# A nanobody against a Chryseobacterium group N-acetyltransferase

The target, an N-acetyltransferase or possibly one domain of it: MNGRWTISEEGKNLGKMQYRWLNKSKFDIFSTEVEKEYEGKGYAKNLLNAAVKYARDNRKKISATCSFAKEVFENSAEYNDVYEKN

The starting nanobody (VHH): QVQLVESGGGLVQAGGSLTLSCVASGRTFIIFGMGWFRQAPGKEREFVAAIDLPDDRTNYADSVKGRFTISRDDAKNTVYLQMNSLKPEETAVYYCAASLNVGRLSRAETYDYWGQGTQVTVSS

In silico complex, binder last:
């Protein structure tokens, strides 16, 4: 089903990244949200890195319909071990 | 860097209920899992319940299944342990723990941060 990571600072929830399973081996990141006043501070990237760590540690693949995640994945070879376009 | 503060402990009669809370705070963090452990005097710390924060999957020690429920509130960075039908042998200090990494949440070694604990006393 769906899941999410949330990022927090000083007890405040600043944003989240949501995903859904496409099959037992692959999930799609479909939403990245960061509170407007906290945009541009790297929090969305931190959420993506959490998703990537999760995939690497569990031997899963990631696709991205979310524009932020898609742009990061497509502009860096660093994620080629987990990123799998549809 | 992450601080965990438990609350909600206290004295309760056997058969009663109690809700524990654990609030996470500190520098910027993403938590992968949170768990509750307990330690009675003279005994080793034992696993009680855990939740995978990405997908809300829960795991419980056999001794508490059906009576305890772990849940979370994203907005408050808080995890709860609802304890129903409490037994005197569940008297212990209850600790909240958080993992910043993927791992087996039933194992204490998985957790990077621990709270100071809250006392739960169940009178017979």
């Amino acid at each position: 089903m769906n899941g999410r990571w949330t990022i927090s600072e000083e007890g405040k929830n600043l944003g989240k990244m949501q995903y859904r399973w496409l099959n037992k081996s692959k999930f799609d990141i479909f939403s990245t949200e960061v509170e407007k006043e906290y945009e541009g501070k790297g929090y969305a990237k931190n959420l993506l890195n959490a998703a990537v760590k999760y995939a690497r540690d569990n031997r899963k693949k990631i696709s991205a319909t979310c524009s932020f995640a898609k742009e990061v994945f497509e502009n860096s070879a660093e994620y080629n071990d987990v990123y799998e376009k549809n | 860097q992450v601080q965990l503060v438990e609350s909600g402990g206290g004295l309760v009669q056997a058969g009663g209920s109690l809700t524990l809370s654990c609030v996470a705070s500190g520098r910027t963090f993403i938590i992968f899992g949170m768990g509750w452990f307990r330690q009675a005097p003279g005994k080793e710390r034992e696993f009680v319940a855990a939740i995978d924060l990405p997908d809300d999957r829960t795991n419980y020690a056999d001794s508490v299944k059906g009576r305890f429920t772990i849940s979370r509130d994203d907005a408050k960075n808080t995890v709860y342990l609802q304890m129903n039908s409490l037994k005197p042998e569940e008297t212990a200090v209850y600790y909240c723990a958080a993992s910043l990494n993927v791992g087996r949440l039933s194992r204490a070694e998985t957790y990077d941060y621990w709270g100071q604990g809250t006392q739960v006393t169940v009178s017979s």

The site combined target strands, including Arg4 to Glu9, with a helical face running from Tyr43 to Asn58. The binder's CDR1 loop touched both, CDR2 and nearby framework residues gathered around target Arg4, and CDR3 reached the far end of the helix. Numbering is sequential along each chain rather than by an antibody scheme, and all mutations were in the binder.

The structures and binding effects are model predictions, so experiments might show something different. Each step began from the best design so far, called the current lead.

## CDR1 and CDR2 along the target's strand

Step 1 was L53N+D55Y in CDR2. Binder Leu53 had only grazed target Arg4, while binder Asp55 had brushed target Asn2, Gly3, Tyr19 and Tyr54. Judging by the prediction, the pair probably impaired binding severely, and it was dropped. No reliable pose emerged, and neither mutation could be blamed alone.

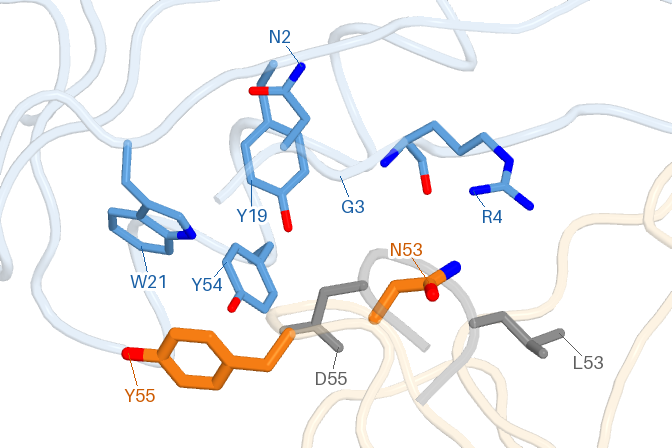
L53N+D55Y laid onto the earlier pose near target Asn2, Arg4, Tyr19 and Tyr54, with old side chains gray, new ones orange and target residues blue. Only one of the repeated predictions is pictured each time, with dashes for its possible hydrogen bonds; the description keeps to bonds found in a majority of the models.

Step 2, G26R+P54V, changed both loops. Binder Gly26 had shared a backbone hydrogen bond with target Glu10, and binder Pro54 had shared one with target Arg4 while resting on target Trp5. With these mutations, the design ranked far below the current lead in predicted binding and was set aside. Its placement was uncertain. Glycine and proline have unusual backbone preferences, so replacing either may have reshaped a loop.

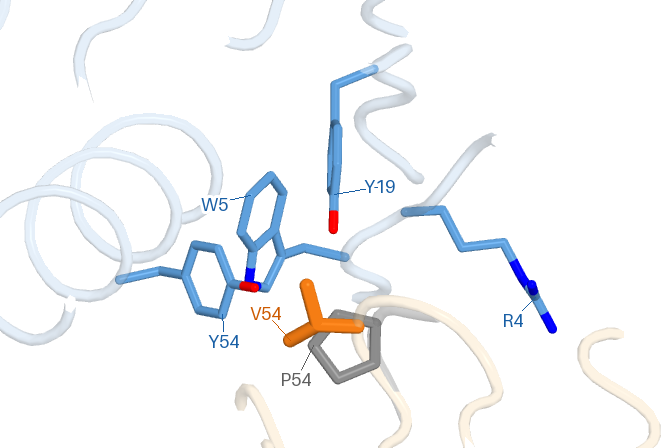
P54V beside target Arg4, Trp5, Tyr19 and Tyr54.

Step 3 was F29S in CDR1, where Phe29 had lain against target Ser8 and bonded to it backbone to backbone. Introducing F29S was predicted to lower binding, so the starting design stayed. The variant had no dependable pose; perhaps small, polar serine supported the loop less well than a hydrophobic residue.

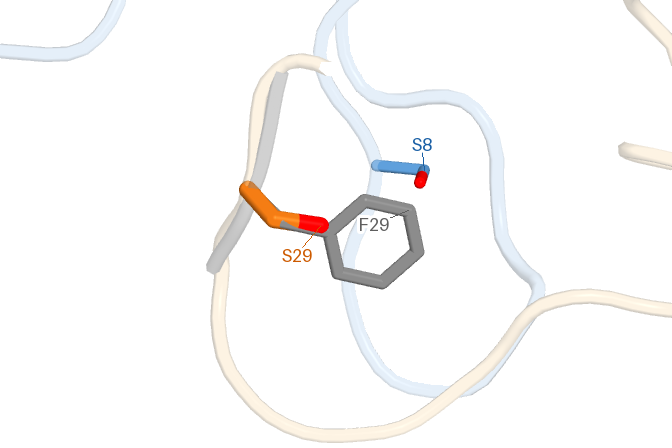
F29S next to target Ser8.

Step 4, T28R, replaced a CDR1 threonine that had touched target Ile7 and Tyr43 and hydrogen-bonded to target Glu9. My reading of the prediction was that T28R strengthened binding, and it was carried forward. Arginine kept both packing contacts and exchanged the Glu9 bond for one to the backbone of target Lys41. Its long side chain, tipped with hydrogen-bond donors, plausibly reached a partner that threonine could not.

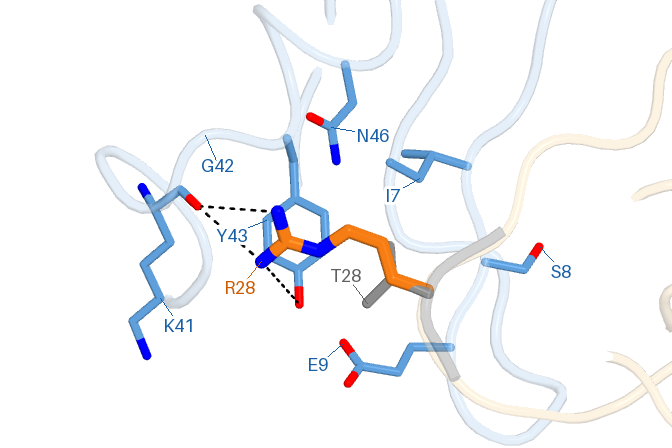
T28R among target Ile7, Glu9, Lys41 and Tyr43.

Step 5, F29L, returned to the phenylalanine lying against target Ser8. This variant's predicted affinity was far higher than the current lead's, and it took over. Leucine kept the backbone bond without the packing. Binder Arg28 gained backbone bonds to target Ser8 and Glu9, and binder Ser25 met target Glu10, although Arg28 left target Ile7 and binder Asn77 lost its bond to target Gly11. A smaller but still hydrophobic residue may have let CDR1 settle along the strand.

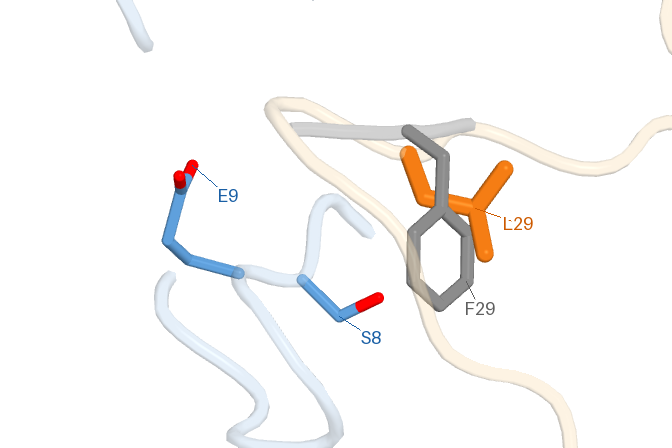
F29L beside target Ser8 and Glu9.

## Around target Arg4 and Ser8

Step 6 was D56Q in CDR2, where Asp56 had formed a salt bridge with target Arg4. As modelled, D56Q probably impaired binding greatly, and it was discarded. The binder could not be placed with confidence. Glutamine can hydrogen-bond but is neutral, suggesting that the negative charge mattered.

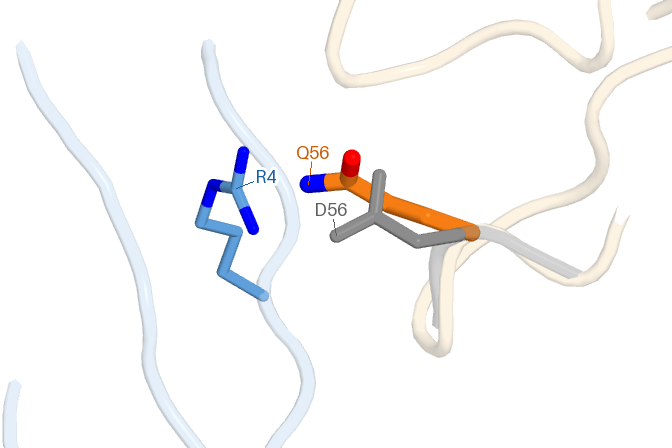
D56Q laid onto the earlier pose, facing target Arg4.

Step 7, L29F+D56G, changed binder Leu29, backbone-bonded to target Ser8, along with the same salt-bridging aspartate. With both, the binder likely ranked far below the current lead in computed affinity, and neither was kept. Phe29 again lay on target Ser8, CDR1 lost contacts with target Glu9 and Glu10, and Gly56 made no lasting contact. Both undoing step 5 and removing the salt bridge could have contributed.

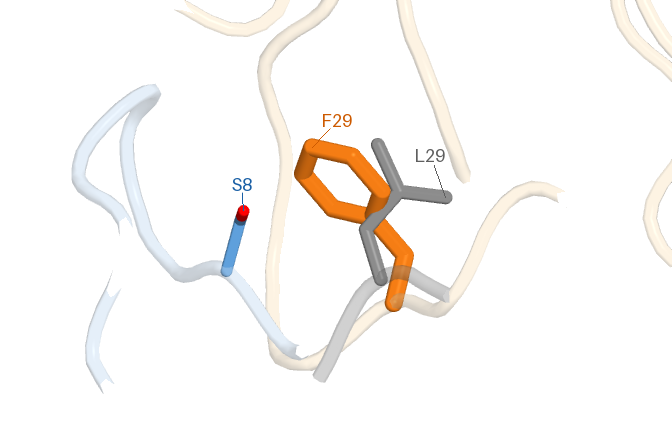
L29F next to target Ser8.

Step 8 was L29W+I30N in CDR1. Leu29 had bonded to target Ser8, while Ile30 had nestled among target Trp5, Ile7, Asn46, Leu47 and Ala50, between strand and helix. Introducing the pair was predicted to lower binding sharply, and the current lead stood. No trustworthy pose was found. Tryptophan may have been too bulky, or asparagine too polar for that largely hydrophobic patch, but the step could not separate these explanations.

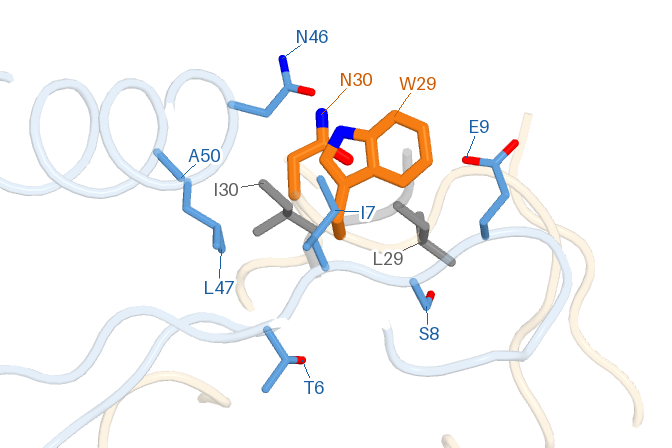
L29W+I30N laid onto the earlier pose near target Ile7, Ser8, Asn46, Leu47 and Ala50.

Step 9, D56I, again replaced the CDR2 aspartate paired with target Arg4. My guess from the model was that D56I weakened binding greatly, and it was dropped. The pose was unresolved. Isoleucine offers arginine neither charge nor side-chain hydrogen bonds, and loss of charge was the feature common to glutamine, glycine and isoleucine here.

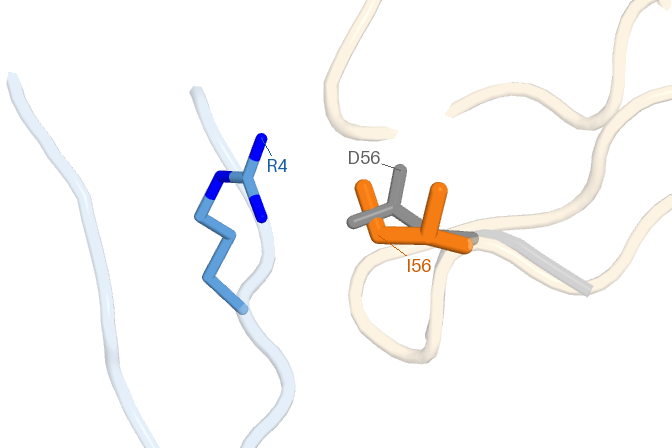
D56I laid onto the earlier pose beside target Arg4.

## Where the strand meets the helix

Step 10 was R28W. Binder Arg28 had made backbone bonds with target Ser8 and Glu9, leaned on target Tyr43, and hydrogen-bonded to the target's Asn46 and Lys41 backbone. The variant's expected affinity was far lower than the current lead's, so arginine stayed. Tryptophan kept the Ser8 and Glu9 bonds and covered target Lys41, Gly42, Tyr43 and Asn46, but lost the other hydrogen bonds. Broader packing apparently could not replace them.

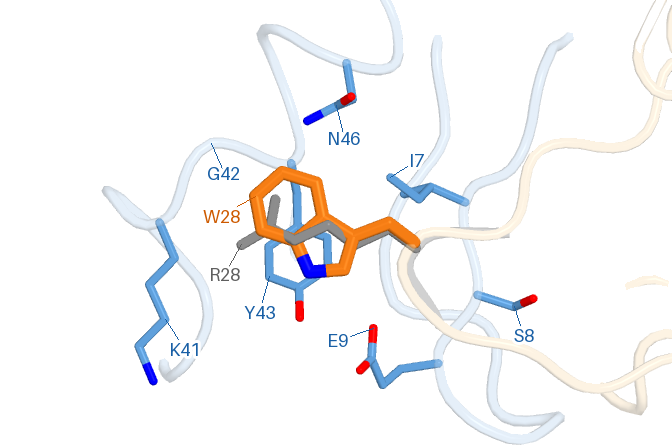
R28W among target Lys41, Gly42, Tyr43 and Asn46.

Step 11, I30V+R107P, changed the CDR1 isoleucine lodged between strand and helix and a CDR3 arginine with no persistent target contact. By the prediction, the pair probably improved binding, and both joined the current lead. Val30 still touched target Trp5, Ile7 and Ala50, but no longer Asn46 or Leu47, and Pro107 made no steady contact. Binder Arg28, Phe32 and Arg72 gained packing against target Asn46, Lys53 and Arg4, respectively. Valine may have allowed a closer fit, or proline may have stiffened CDR3; neither was tested alone.

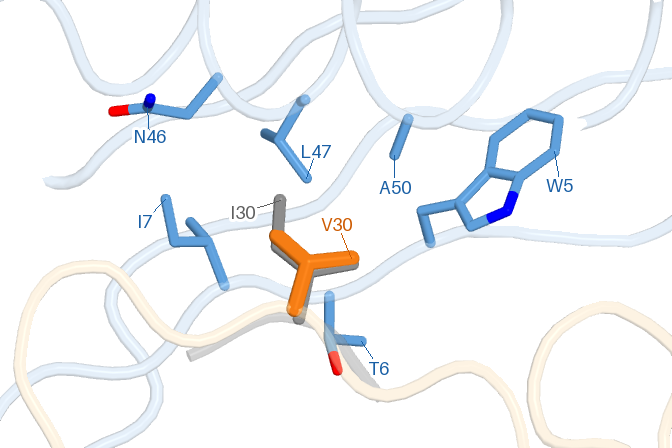
I30V among target Trp5, Ile7, Asn46, Leu47 and Ala50.

Step 12, R28F, replaced the arginine linking target Ser8 and Glu9 with target Lys41, Tyr43 and Asn46. With R28F, the design ranked far beneath the current lead in modelled binding and was not retained. It lacked a convincing pose. Phenylalanine's ring has no hydrogen-bond donor, which fitted the inference from tryptophan.

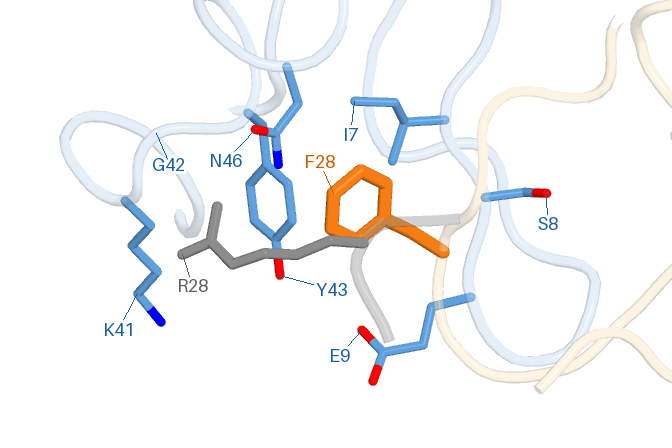
R28F near target Glu9, Lys41, Tyr43 and Asn46.

Step 13 was L29F+L100G. Binder Leu29 had held its backbone bond to target Ser8, and Leu100 in CDR3 had just skimmed target Lys53. Introducing both was expected to reduce binding steeply, and they were discarded. Gly100 remained marginal to the interface, while Phe29 regained its packing and CDR1 again lost contacts with target Glu9 and Glu10. That echoed step 7, although glycine may also have contributed.

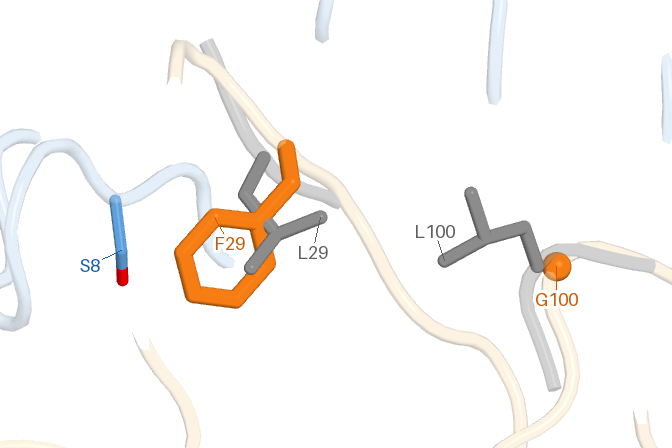
L29F+L100G, with target Ser8 drawn.

## The rim of the site and the pocket by target Tyr43

Step 14, P54D, replaced the CDR2 proline that had rested on target Trp5 and bonded to the backbone of target Arg4. I took the prediction to mean that P54D weakened binding greatly, so proline stayed. Aspartate lost both interactions and only brushed target Asn2, Gly3 and Arg4, while framework contacts shifted. Proline's shape seemed to matter more here than another negative charge near the arginine.

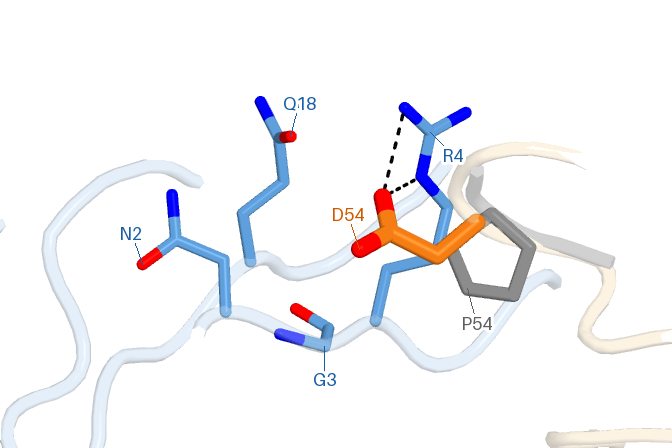
P54D near target Asn2, Gly3, Arg4 and Gln18, with the old binder laid onto the new pose.

Step 15 was D55N in CDR2, where Asp55 had lightly touched target Asn2 and Tyr19. The variant's computed affinity fell far below the current lead's, and it was dropped. Asn55 gained a hydrogen bond to target Tyr19, but binder Phe32 lost its packing on target Ala50 and Lys53. The new bond may have come at the cost of a poorer fit against the helix.

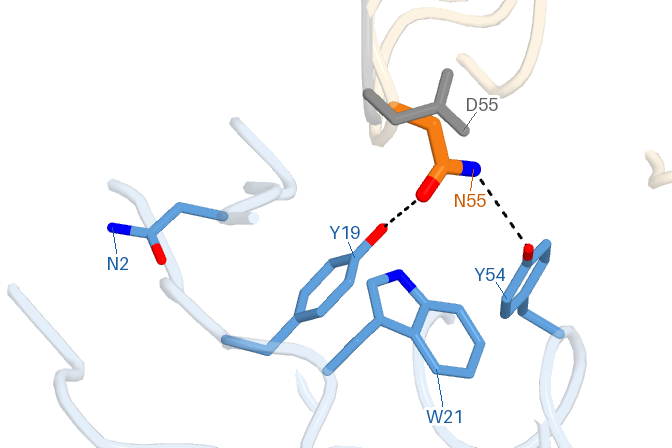
D55N among target Asn2, Tyr19, Trp21 and Tyr54.

Step 16, L100A, shortened the CDR3 leucine that had grazed target Lys53. In the model, L100A probably impaired binding severely, and leucine was retained. Alanine grazed the same residue, and only the bond from binder Asn77 to target Gly11 disappeared. The contacts did not explain so large an effect.

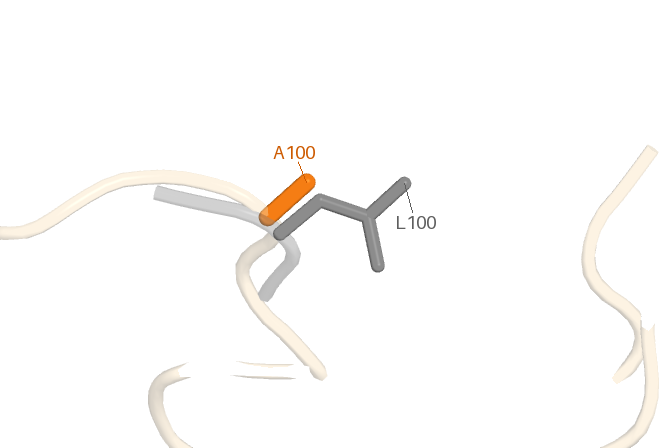
L100A, with no target residue close enough to be drawn.

Step 17, R28T, restored the starting threonine in place of the arginine bonded to target Ser8, Glu9, Lys41 and Asn46. With R28T, the binder likely ranked far below the current lead in predicted affinity, so the reversal was not kept. Threonine touched target Ile7, Tyr43 and Asn46 but made none of those hydrogen bonds, again suggesting that packing alone was insufficient.

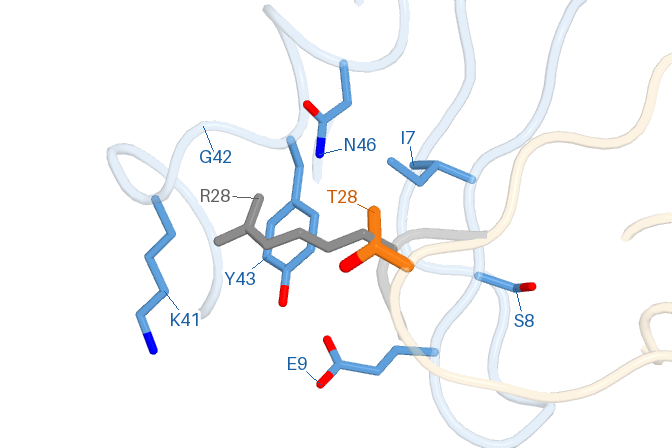
R28T among target Ile7, Lys41, Tyr43 and Asn46.

Step 18 was L53R in CDR2, where Leu53 had made only glancing contact with target Arg4. Introducing L53R was predicted to lower binding greatly, and the current lead stood. No reliable pose emerged. Repulsion from target Arg4 was one possibility; loss of a hydrophobic residue supporting the loop was another, and would also fit step 1.

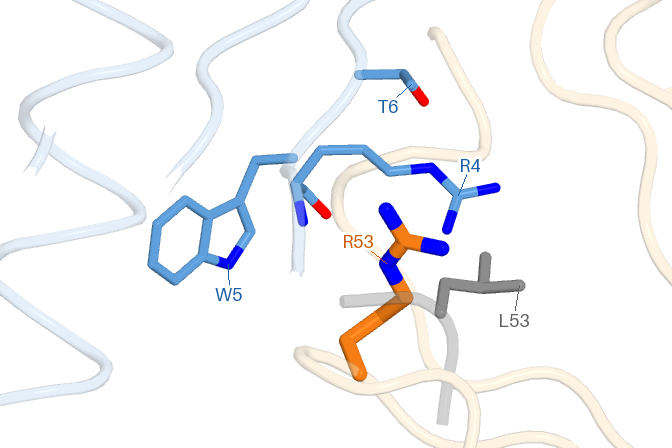
L53R laid onto the earlier pose near target Arg4, Trp5 and Thr6.

## The whole interface

The best design carried T28R+F29L+I30V+R107P. It ranked far above the start in predicted binding, and its interface was modelled with confidence.

Its sequence: QVQLVESGGGLVQAGGSLTLSCVASGRRLVIFGMGWFRQAPGKEREFVAAIDLPDDRTNYADSVKGRFTISRDDAKNTVYLQMNSLKPEETAVYYCAASLNVGRLSPAETYDYWGQGTQVTVSS

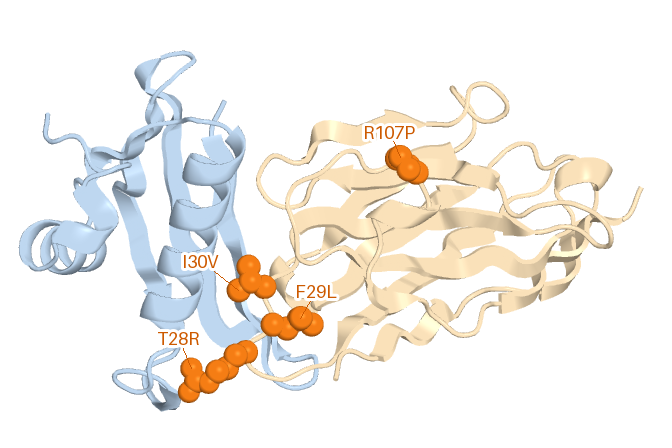
The whole final complex, with the target pale blue, the binder pale orange and side chains that differ from the start as orange spheres.

The predictions favored a CDR1 whose backbone bonded along target Ser8 to Glu10. Binder position 28 did best with arginine, reaching target Lys41 and Asn46, rather than threonine or an aromatic ring. Position 29 favored medium-sized, hydrophobic leucine over phenylalanine or serine. A branched hydrophobic residue at 30 suited target Trp5, Ile7 and Ala50, although valine's advantage was seen only together with R107P. Binder Phe32, Asn101 and Val102 covered the helix but were never varied.

Around target Arg4, the predictions favored keeping binder Pro54 for its shape and Asp56 for its charge, alongside the untested salt bridge from framework Asp74. They also argued against replacing binder Leu53, Asp55 or Leu100 merely because their contacts looked slight: every substitution tried there was predicted to bind much more weakly.